The target is a DUF1080 domain-containing protein from Acidobacteriota, or possibly one domain of it. Its binding site consists mostly of loops, with some strand residues, and mixes charged and polar groups with small nonpolar patches. The binder is a 72-residue minibinder with three helices.

Target sequence: MRVFCHLILALGAAGGALAAQPNPFLGRWNFNLQTPAGQRASWLGIYERGGALEVWYQPTGGNVFQVKQARIEGGRLVLDIQASGPTRPAVVWELEAKGDRLIGVARRGDNTTPLEGKRAPELKRPEPRAWTEPRPLFNGRDLAGWEPAGNPANSHWKAVNGELVNEKLGSNLKSVEKFEDFRLHFEVMLPEHTNSGFYLRGRYEIQLENEPEGKSPPERRMGSIYGRIAPKPAPANRPGQWDVFDVTLVGRTLTVVQNGVVTIDRQEIEGITGGALDADEELPGPFLIQGDHAGGVRFRNITVSVPKK

Starting binder: MSIQFDDKLKALSSPKDKVILLELYIDDLENKVDELNEEEKSGYVEAKKAAAKAAIAAATALQNAYKEELKQ

In silico complex, binder last:
């Protein structure tokens, strides 16, 4: 589902001082949040529908969801991110818009921390006229070109007979090389009850899962962009078999072909997904493969093409 | 708790920072429970919820221990 229907019209008026600028909060916003364990990425989508605010929040992990209580009070955007509960504090974000930045605080119970968001880039790019020949990103023999994300001592990724294998819960694996626009080919084998993910630019997760008994909403199933874009048609569960993915990303425009079937056809990715490495969407980013979920996963034939100059 | 989270927690020297990190971990687990509540019910979904709730309880107990350290 696209969440932009009415907000695009409002944003289209943002170009000049005499144009209508009814709400400076409208648009998409990227946040890099600093924690004791390092940086985490978050996001807001702020839209207007039927004269009312519609705000979507991407927590640092998990699914994007709609903020139930969002309002503008005295020039500040106030977002009830999280209600108080037995094991969690109330969380409220209070933000002011200052050009291409949102500046404010997160209130977590009695504590406050500063927040700064930057307006997400449009990432509109023309369709490339030509692509380089596909080249391997995984050589089939070792992990050259790939490195653990996080503590290397907790990585269990290895090359076995042409396959990139992770049999134990542990660190994620990311490419050393970073990419903007690309055509990516990969093949993945998921045993029954497997959960993994393949992040594009480290920011947009292709969900890789084989949960035959679970019935997640369509946008959280195999081959989705997690929480954002459902595949249509939905792919069949194929435990123990190789699924073939051909993925084209130009700017924000995504096409996914799974097992020869177009399941996502030139769809715009609204924003980062949970677990994104950073919220710096304007920059190149690596491919990242999840290894911190149990269940075993195998990859092979990972290749990439990029636009010719 | 995952091995990666345990490592991150042990690397912190400050009880204050440990309390903060545990709060974020509990938030992530609670968000996972919320996601599972939206899924069609099954024995598998209920098992995953039970596991997440057990992890929340353990993390909360540990967080409370560090909070008591800060009061002294």
């Amino acid at each position: 589902m696209r969440v932009f229907c009415h907000l695009i019209l409002a944003l289209g008026a943002a170009g000049g001082a005499l144009a209508a600028q009814p709400n400076p909060f409208l648009g998409r916003w990227n946040f890099n949040l600093q924690t004791p364990a390092g940086q985490r990425a978050s996001w807001l989508g702020i839209y207007e529908r039927g004269g009312a605010l519609e705000v979507w929040y991407q927590p640092t992990g998990g699914n994007v969801f709609q903020v139930k209580q969002a309002r503008i009070e005295g020039g500040r955007l106030v977002l009830d991110i999280q209600a108080s509960g037995p094991t969690r504090p109330a969380v409220v974000w209070e933000l002011e818009a200052k050009g291409d930045r949102l500046i404010g605080v997160a209130r977590r119970g009695d504590n406050t921390t500063p927040l700064e968001g930057k307006r997400a880039p449009e990432l509109k790019r023309p369709e490339p006229r030509a692509w380089t020949e596909p080249r391997p990103l995984f050589n089939g023999r070792d992990l050259a070109g790939w490195e653990p994300a996080g503590n290397p001592a907790n990585s269990h990724w290895k090359a076995v007979n042409g396959e990139l294998v992770n049999e134990k819960l542990g660190s994620n694996l990311k490419s050393v090389e970073k990419f903007e626009d690309f055509r990516l080919h990969f093949e993945v084998m998921l045993p029954e009850h497997t959960n993994s993910g393949f992040y594009l630019r480290g920011r947009y997760e292709i969900q890789l899962e084989n949960e035959p008994e679970g019935k997640s909403p369509p946008e959280r199933r195999m081959g989705s962009i997690y929480g954002r874009i459902a595949p249509k048609p939905a792919p069949a569960n194929r435990p123990g078999q190789w699924d073939v993915f051909d993925v084209t990303l130009v700017g924000r425009t995504l096409t996914v072909v799974q097992n020869g079937v177009v399941t996502i056809d030139r769809q715009e990715i609204e924003g980062i997904t949970g677990g994104a490495l950073d919220a710096d969407e304007e920059l190149p980013g690596p491919f990242l493969i999840q290894g911190d979920h149990a269940g075993g996963v195998r990859f092979r034939n990972i290749t990439v093409s990029v636009p010719k100059k | 708790m995952s091995i990666q989270f345990d490592d991150k927690l042990k690397a912190l020297s400050s009880p204050k920072d440990k309390v903060i990190l545990l709060e974020l971990y509990i938030d992530d687990l609670e968000n996972k429970v919320d996601e599972l509540n939206e899924e069609e019910k099954s024995g598998y979904v209920e098992a995953k919820k039970a596991a997440a709730k057990a992890a929340i309880a353990a993390a909360t107990a540990l967080q409370n221990a560090y909070k008591e350290e800060l009061k002294q």

All structures and outcomes described here are computed predictions, not experimental measurements. Each mutant is made from the best design so far, called the baseline, and compared with it.

## Mutant 1: Glu38Asp

The binder's Glu38, on helix 2, forms a salt bridge with the target's Arg220. Shortening it to aspartate gives predicted binding on par with the baseline, which stays unchanged. Asp38 keeps the bridge, suggesting that either acid can reach.

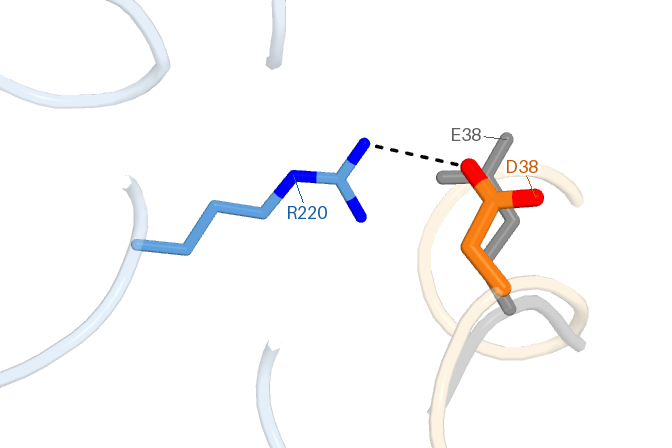
Glu38Asp beside target Arg220, with the old side chain gray, the new one orange and the target's residues blue. Only one of the repeated predictions is pictured each time, with dashes for its possible hydrogen bonds; some don't hold up in repeat predictions, and the text doesn't count them.

## Mutant 2: Glu40Ile

Isoleucine replaces Glu40, a binder loop residue that lies against the target's Lys215 and pairs with its charge. Modelling suggests much poorer binding, and the substitution is dropped. No reliable bound structure emerges, so the lost charge pair is only a plausible cause.

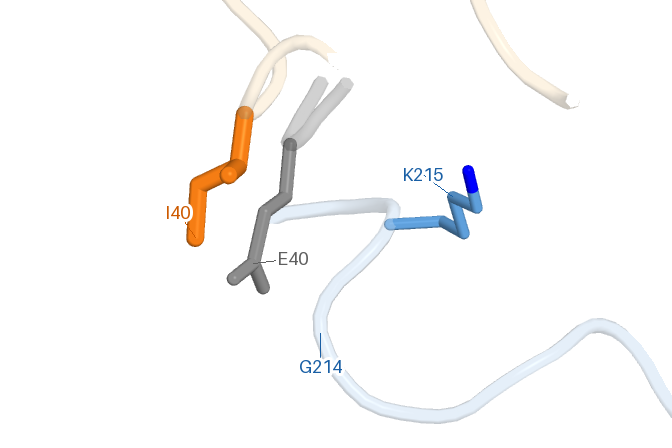
Glu40Ile with target Gly214 and Lys215.

## Mutant 3: Asn31Tyr

On binder helix 2, Asn31 hydrogen-bonds to the target's Arg88. The Asn31Tyr mutant is predicted to bind more strongly and becomes the baseline. Tyr31 rests against target Pro59 and Phe65, nonpolar partners that probably suit its aromatic ring. Binder Glu23 also gains a salt bridge and a backbone hydrogen bond with Arg88.

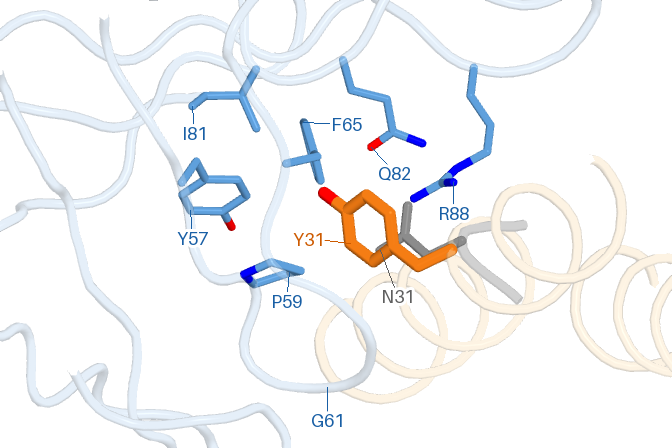
Asn31Tyr among target residues including Pro59, Phe65, Gln82 and Arg88.

## Mutant 4: Ile26Thr

Ile26, also on binder helix 2, leans on the target's Arg88. Threonine here is predicted to be strongly affinity-reducing and is discarded. Thr26 makes no lasting contact, and binder Glu23 and Asp27 lose their bridges to Arg88, although Asp34 gains one. The larger isoleucine may hold the arginine where those acids can reach it.

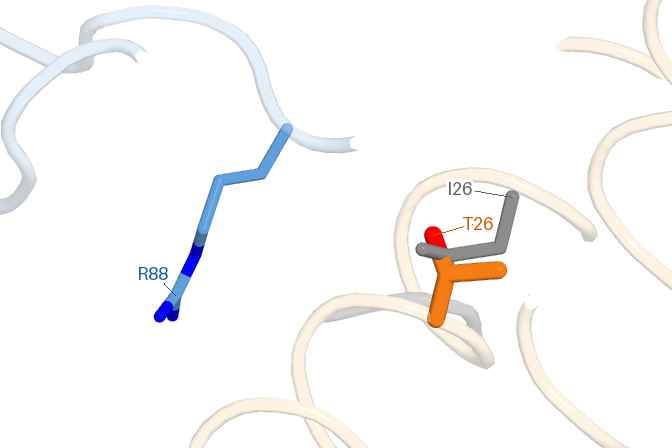
Ile26Thr next to target Arg88.

## Mutant 5: Glu30Val

Glu30, on binder helix 2, hydrogen-bonds to target Gln82 and forms a salt bridge with Arg88. With valine, the modelled association is about as strong as in the baseline, so Glu30 stays. Val30 touches Gln82, and binder Asp27 picks up a hydrogen bond to it, perhaps helping to offset the losses.

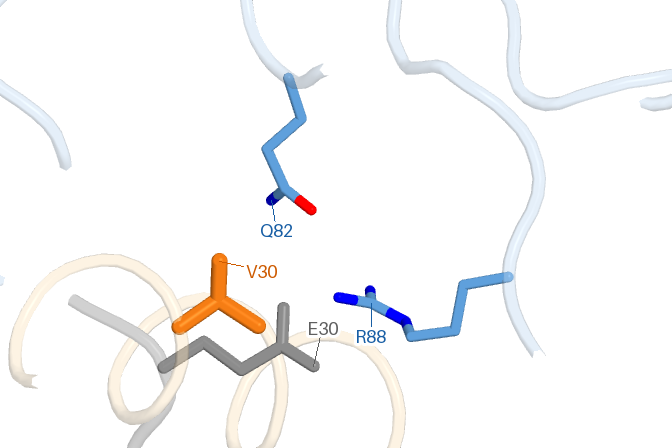
Glu30Val with target Gln82 and Arg88.

## Mutant 6: Ile3Ser

Ile3, on binder helix 1, sits against the target's Asn154. The serine mutant is predicted to bind more loosely than the baseline and is set aside. Ser3 only grazes Asn154, probably because it is too small to fill the same space.

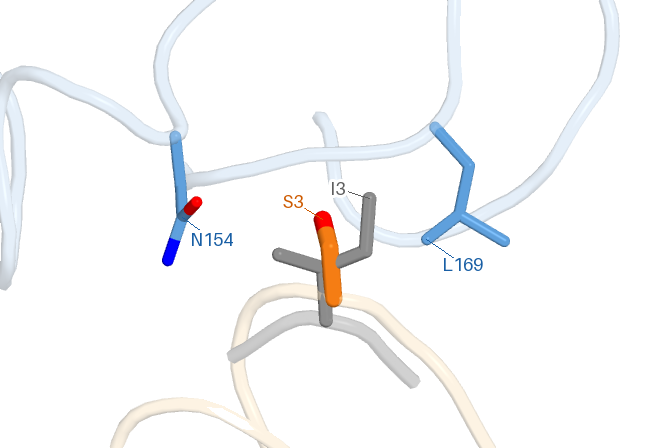
Ile3Ser with target Asn154 and Leu169.

## Mutant 7: Glu35Leu

Glu35, on binder helix 2, nestles against target Gly62, Asn63 and Tyr226, hydrogen-bonding to Tyr226 and the Asn63 backbone. Modelling Glu35Leu suggests far poorer binding, so the baseline stands.

Leu35 touches target Asn63 and Arg220, but its side chain cannot accept hydrogen bonds, which is the likely problem. Binder Glu23, Glu30 and Glu38 also lose salt bridges.

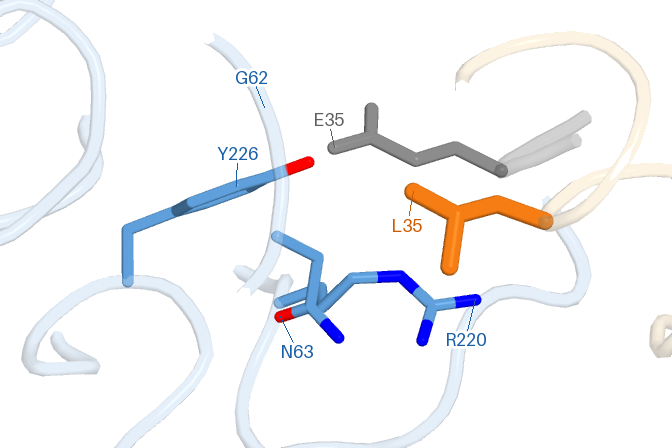
Glu35Leu with target Gly62, Asn63, Arg220 and Tyr226.

## Mutant 8: Asp27Glu and Asp28Gly

Two neighbours on binder helix 2 change together. Asp27 forms salt bridges with target Arg88 and Arg108, while Asp28 pairs with target Arg40 and hydrogen-bonds to Thr60. The double mutant is expected to bind much less strongly, and neither substitution is kept.

Glu27 retains only the Arg108 bridge, and Gly28 has no stable contact. Lost charge pairs and glycine's tendency to destabilize helices could both contribute, but the substitutions' effects cannot be separated.

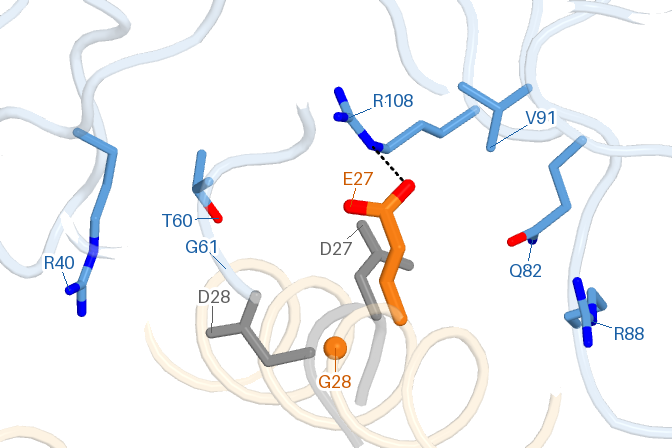
Asp27Glu and Asp28Gly among target residues including Arg40, Thr60, Arg88 and Arg108.

## Mutant 9: Gln4Thr

Gln4, on binder helix 1, touches target Ser171 and hydrogen-bonds to the backbone of Ala149. Gln4Thr is computed to be roughly affinity-neutral and is not adopted. Thr4 lies against target Gly170 instead, suggesting that the original hydrogen bond is dispensable.

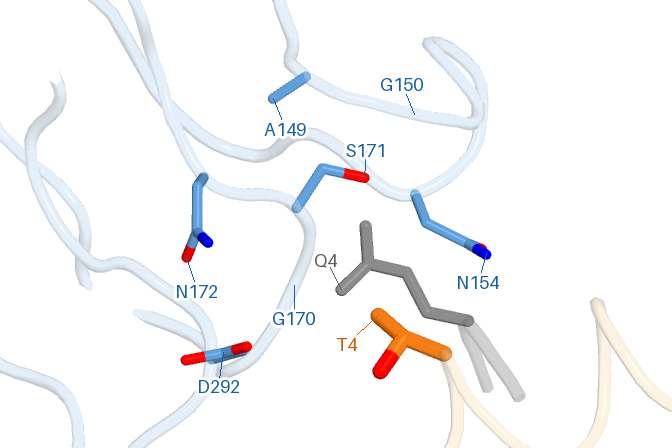
Gln4Thr near target residues including Ala149, Gly170 and Ser171.

## Mutant 10: Lys48Gln

Lys48, on binder helix 3, forms a salt bridge with the target's Glu211. With glutamine, the predicted association is about as strong as before, and the baseline holds. Gln48 makes no persistent contact. The bridge may matter little, or shifts elsewhere may compensate, as target Arg220 trades binder Glu38 for Glu35 and Glu39.

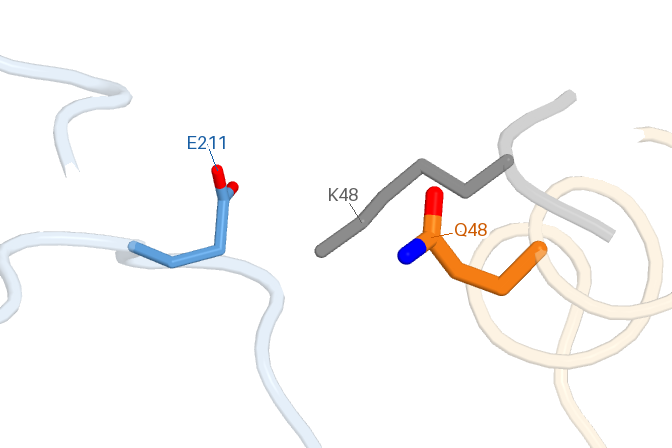
Lys48Gln beside target Glu211.

## Mutant 11: Glu35Met

Methionine now replaces binder Glu35, the hydrogen-bond partner of target Asn63 and Tyr226. Predicted binding is far looser than the baseline's, so glutamate stays. The binder cannot be placed with confidence, but as with leucine, a nonpolar side chain probably cannot satisfy these polar partners.

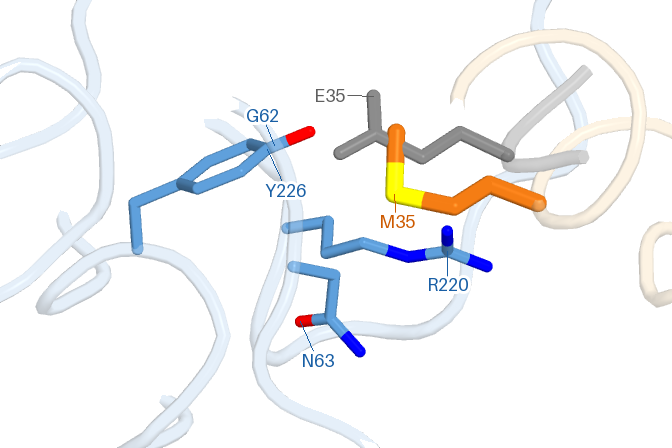
Glu35Met with target Gly62, Asn63, Arg220 and Tyr226.

## Mutant 12: Asp7Pro

Asp7, on binder helix 1, hydrogen-bonds to target Asn151 and Asn154. Modelling Asp7Pro points to much poorer binding, and it is dropped. Pro7 touches Asn154 without those bonds, and binder Glu23 and Ile26 lose contacts with target Arg88. Proline lacks a backbone NH and may also distort the helix.

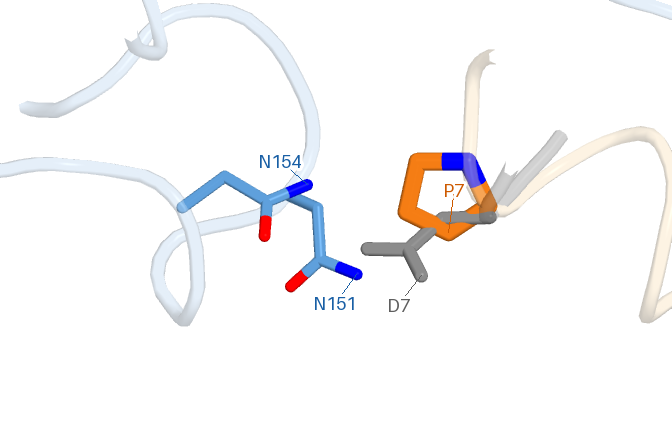
Asp7Pro with target Asn151 and Asn154.

## Mutant 13: Ile3Gln and Glu35His

This mutant changes binder Ile3, which touches target Asn154, and binder Glu35, which meets target Gly62, Asn63 and Tyr226. It is predicted to bind much less strongly and is discarded. There is no trustworthy complex to inspect. The result fits the earlier losses at both positions, but neither substitution can be singled out.

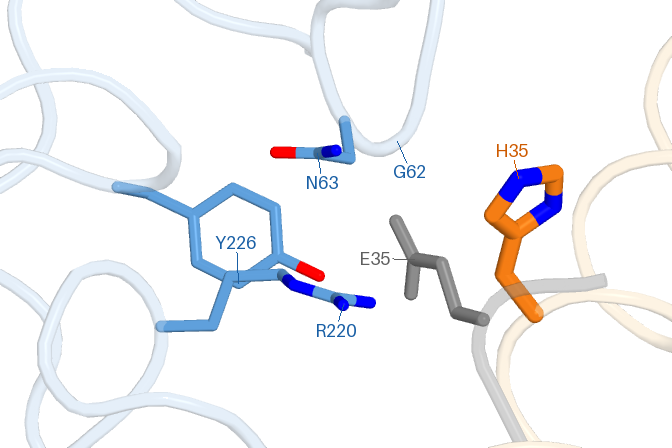
Glu35His with target Gly62, Asn63, Arg220 and Tyr226.

## Mutant 14: Met1Asn and Lys8Gln

Met1, at the binder's N-terminus, has no settled target contact, while Lys8 on helix 1 touches target Ala37. Together, Met1Asn and Lys8Gln are predicted to be affinity-enhancing, and both enter the baseline.

Asn1 lies against target Leu169 and Asp292 and hydrogen-bonds to the Gly170 backbone. Binder Ile3 also reaches Leu169, and Gln8 still touches Ala37. A better-anchored terminus is a plausible explanation, although neither substitution is tested alone.

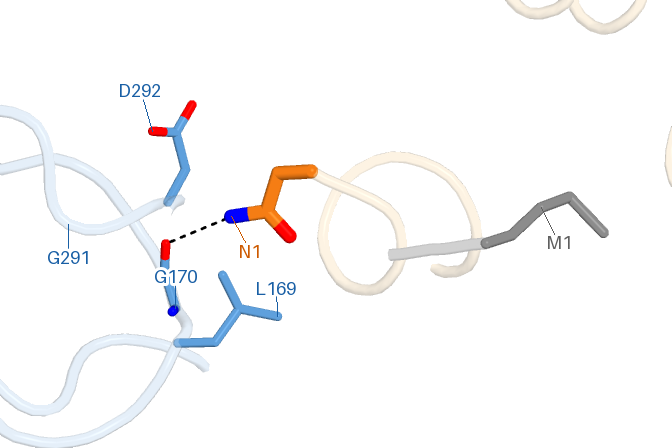
Met1Asn near target Leu169, Gly170 and Asp292, with the old binder overlaid on the new pose.

## Mutant 15: Glu39Arg

Binder Glu39, in the loop after helix 2, touches target Lys215 and Ser216, hydrogen-bonding to the serine. With arginine, the modelled association is stronger than in the baseline, and the substitution is kept.

Arg39 forms a salt bridge with target Glu211, hydrogen-bonds to the backbones of Glu213 and Gly214, and lies along Gly214 to Ser216. Its reach, positive charge and hydrogen-bond donors probably suit this loop's acid and backbone carbonyls.

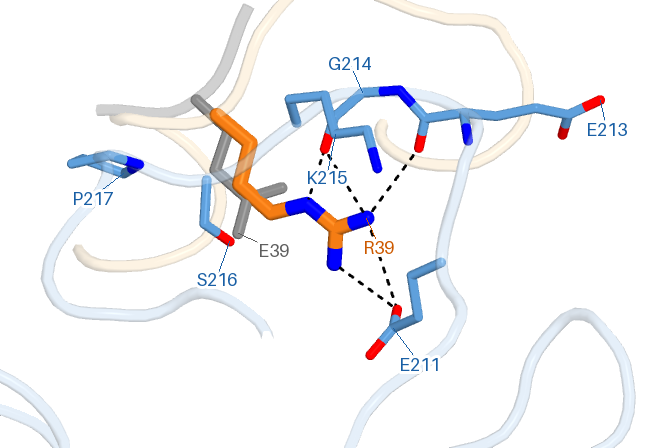
Glu39Arg beside target residues including Glu211, Glu213, Gly214, Lys215 and Ser216.

## What this target wants

The best design carries Met1Asn, Lys8Gln, Asn31Tyr and Glu39Arg. It is predicted to bind far better than the starting binder, and its interface is modelled with confidence.

Final binder: NSIQFDDQLKALSSPKDKVILLELYIDDLEYKVDELNEREKSGYVEAKKAAAKAAIAAATALQNAYKEELKQ

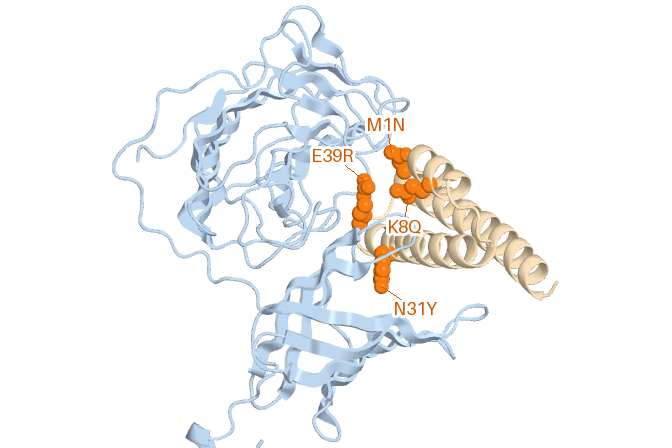
The final complex, with the target pale blue, the binder pale orange and side chains that differ from the start shown as orange spheres.

The predictions favor an acidic helix 2 facing the target's arginines: binder Glu23 and Asp27 toward Arg88 and Arg108, and binder Asp28 toward Arg40. Alongside these acids, they favor nonpolar bulk at binder position 26, an aromatic ring at 31 against target Pro59 and Phe65, and glutamate at 35 to hydrogen-bond with target Asn63 and Tyr226.

In the following binder loop, they favor arginine at 39 to reach target Glu211, and glutamate at 40 beside target Lys215. Neighbouring positions can thus call for opposite charges. Near the binder's N-terminus, they favor bulky Ile3, hydrogen-bonding Asp7, and Asn1 and Gln8 as a pair.

Binder positions 4, 30, 38 and 48 tolerate the substitutions tried, so not every modelled salt bridge or hydrogen bond is essential. The predictions argue against nonpolar replacements at 35 or 40, small polar residues at 3 or 26, proline at 7, and combining Asp27Glu with Asp28Gly.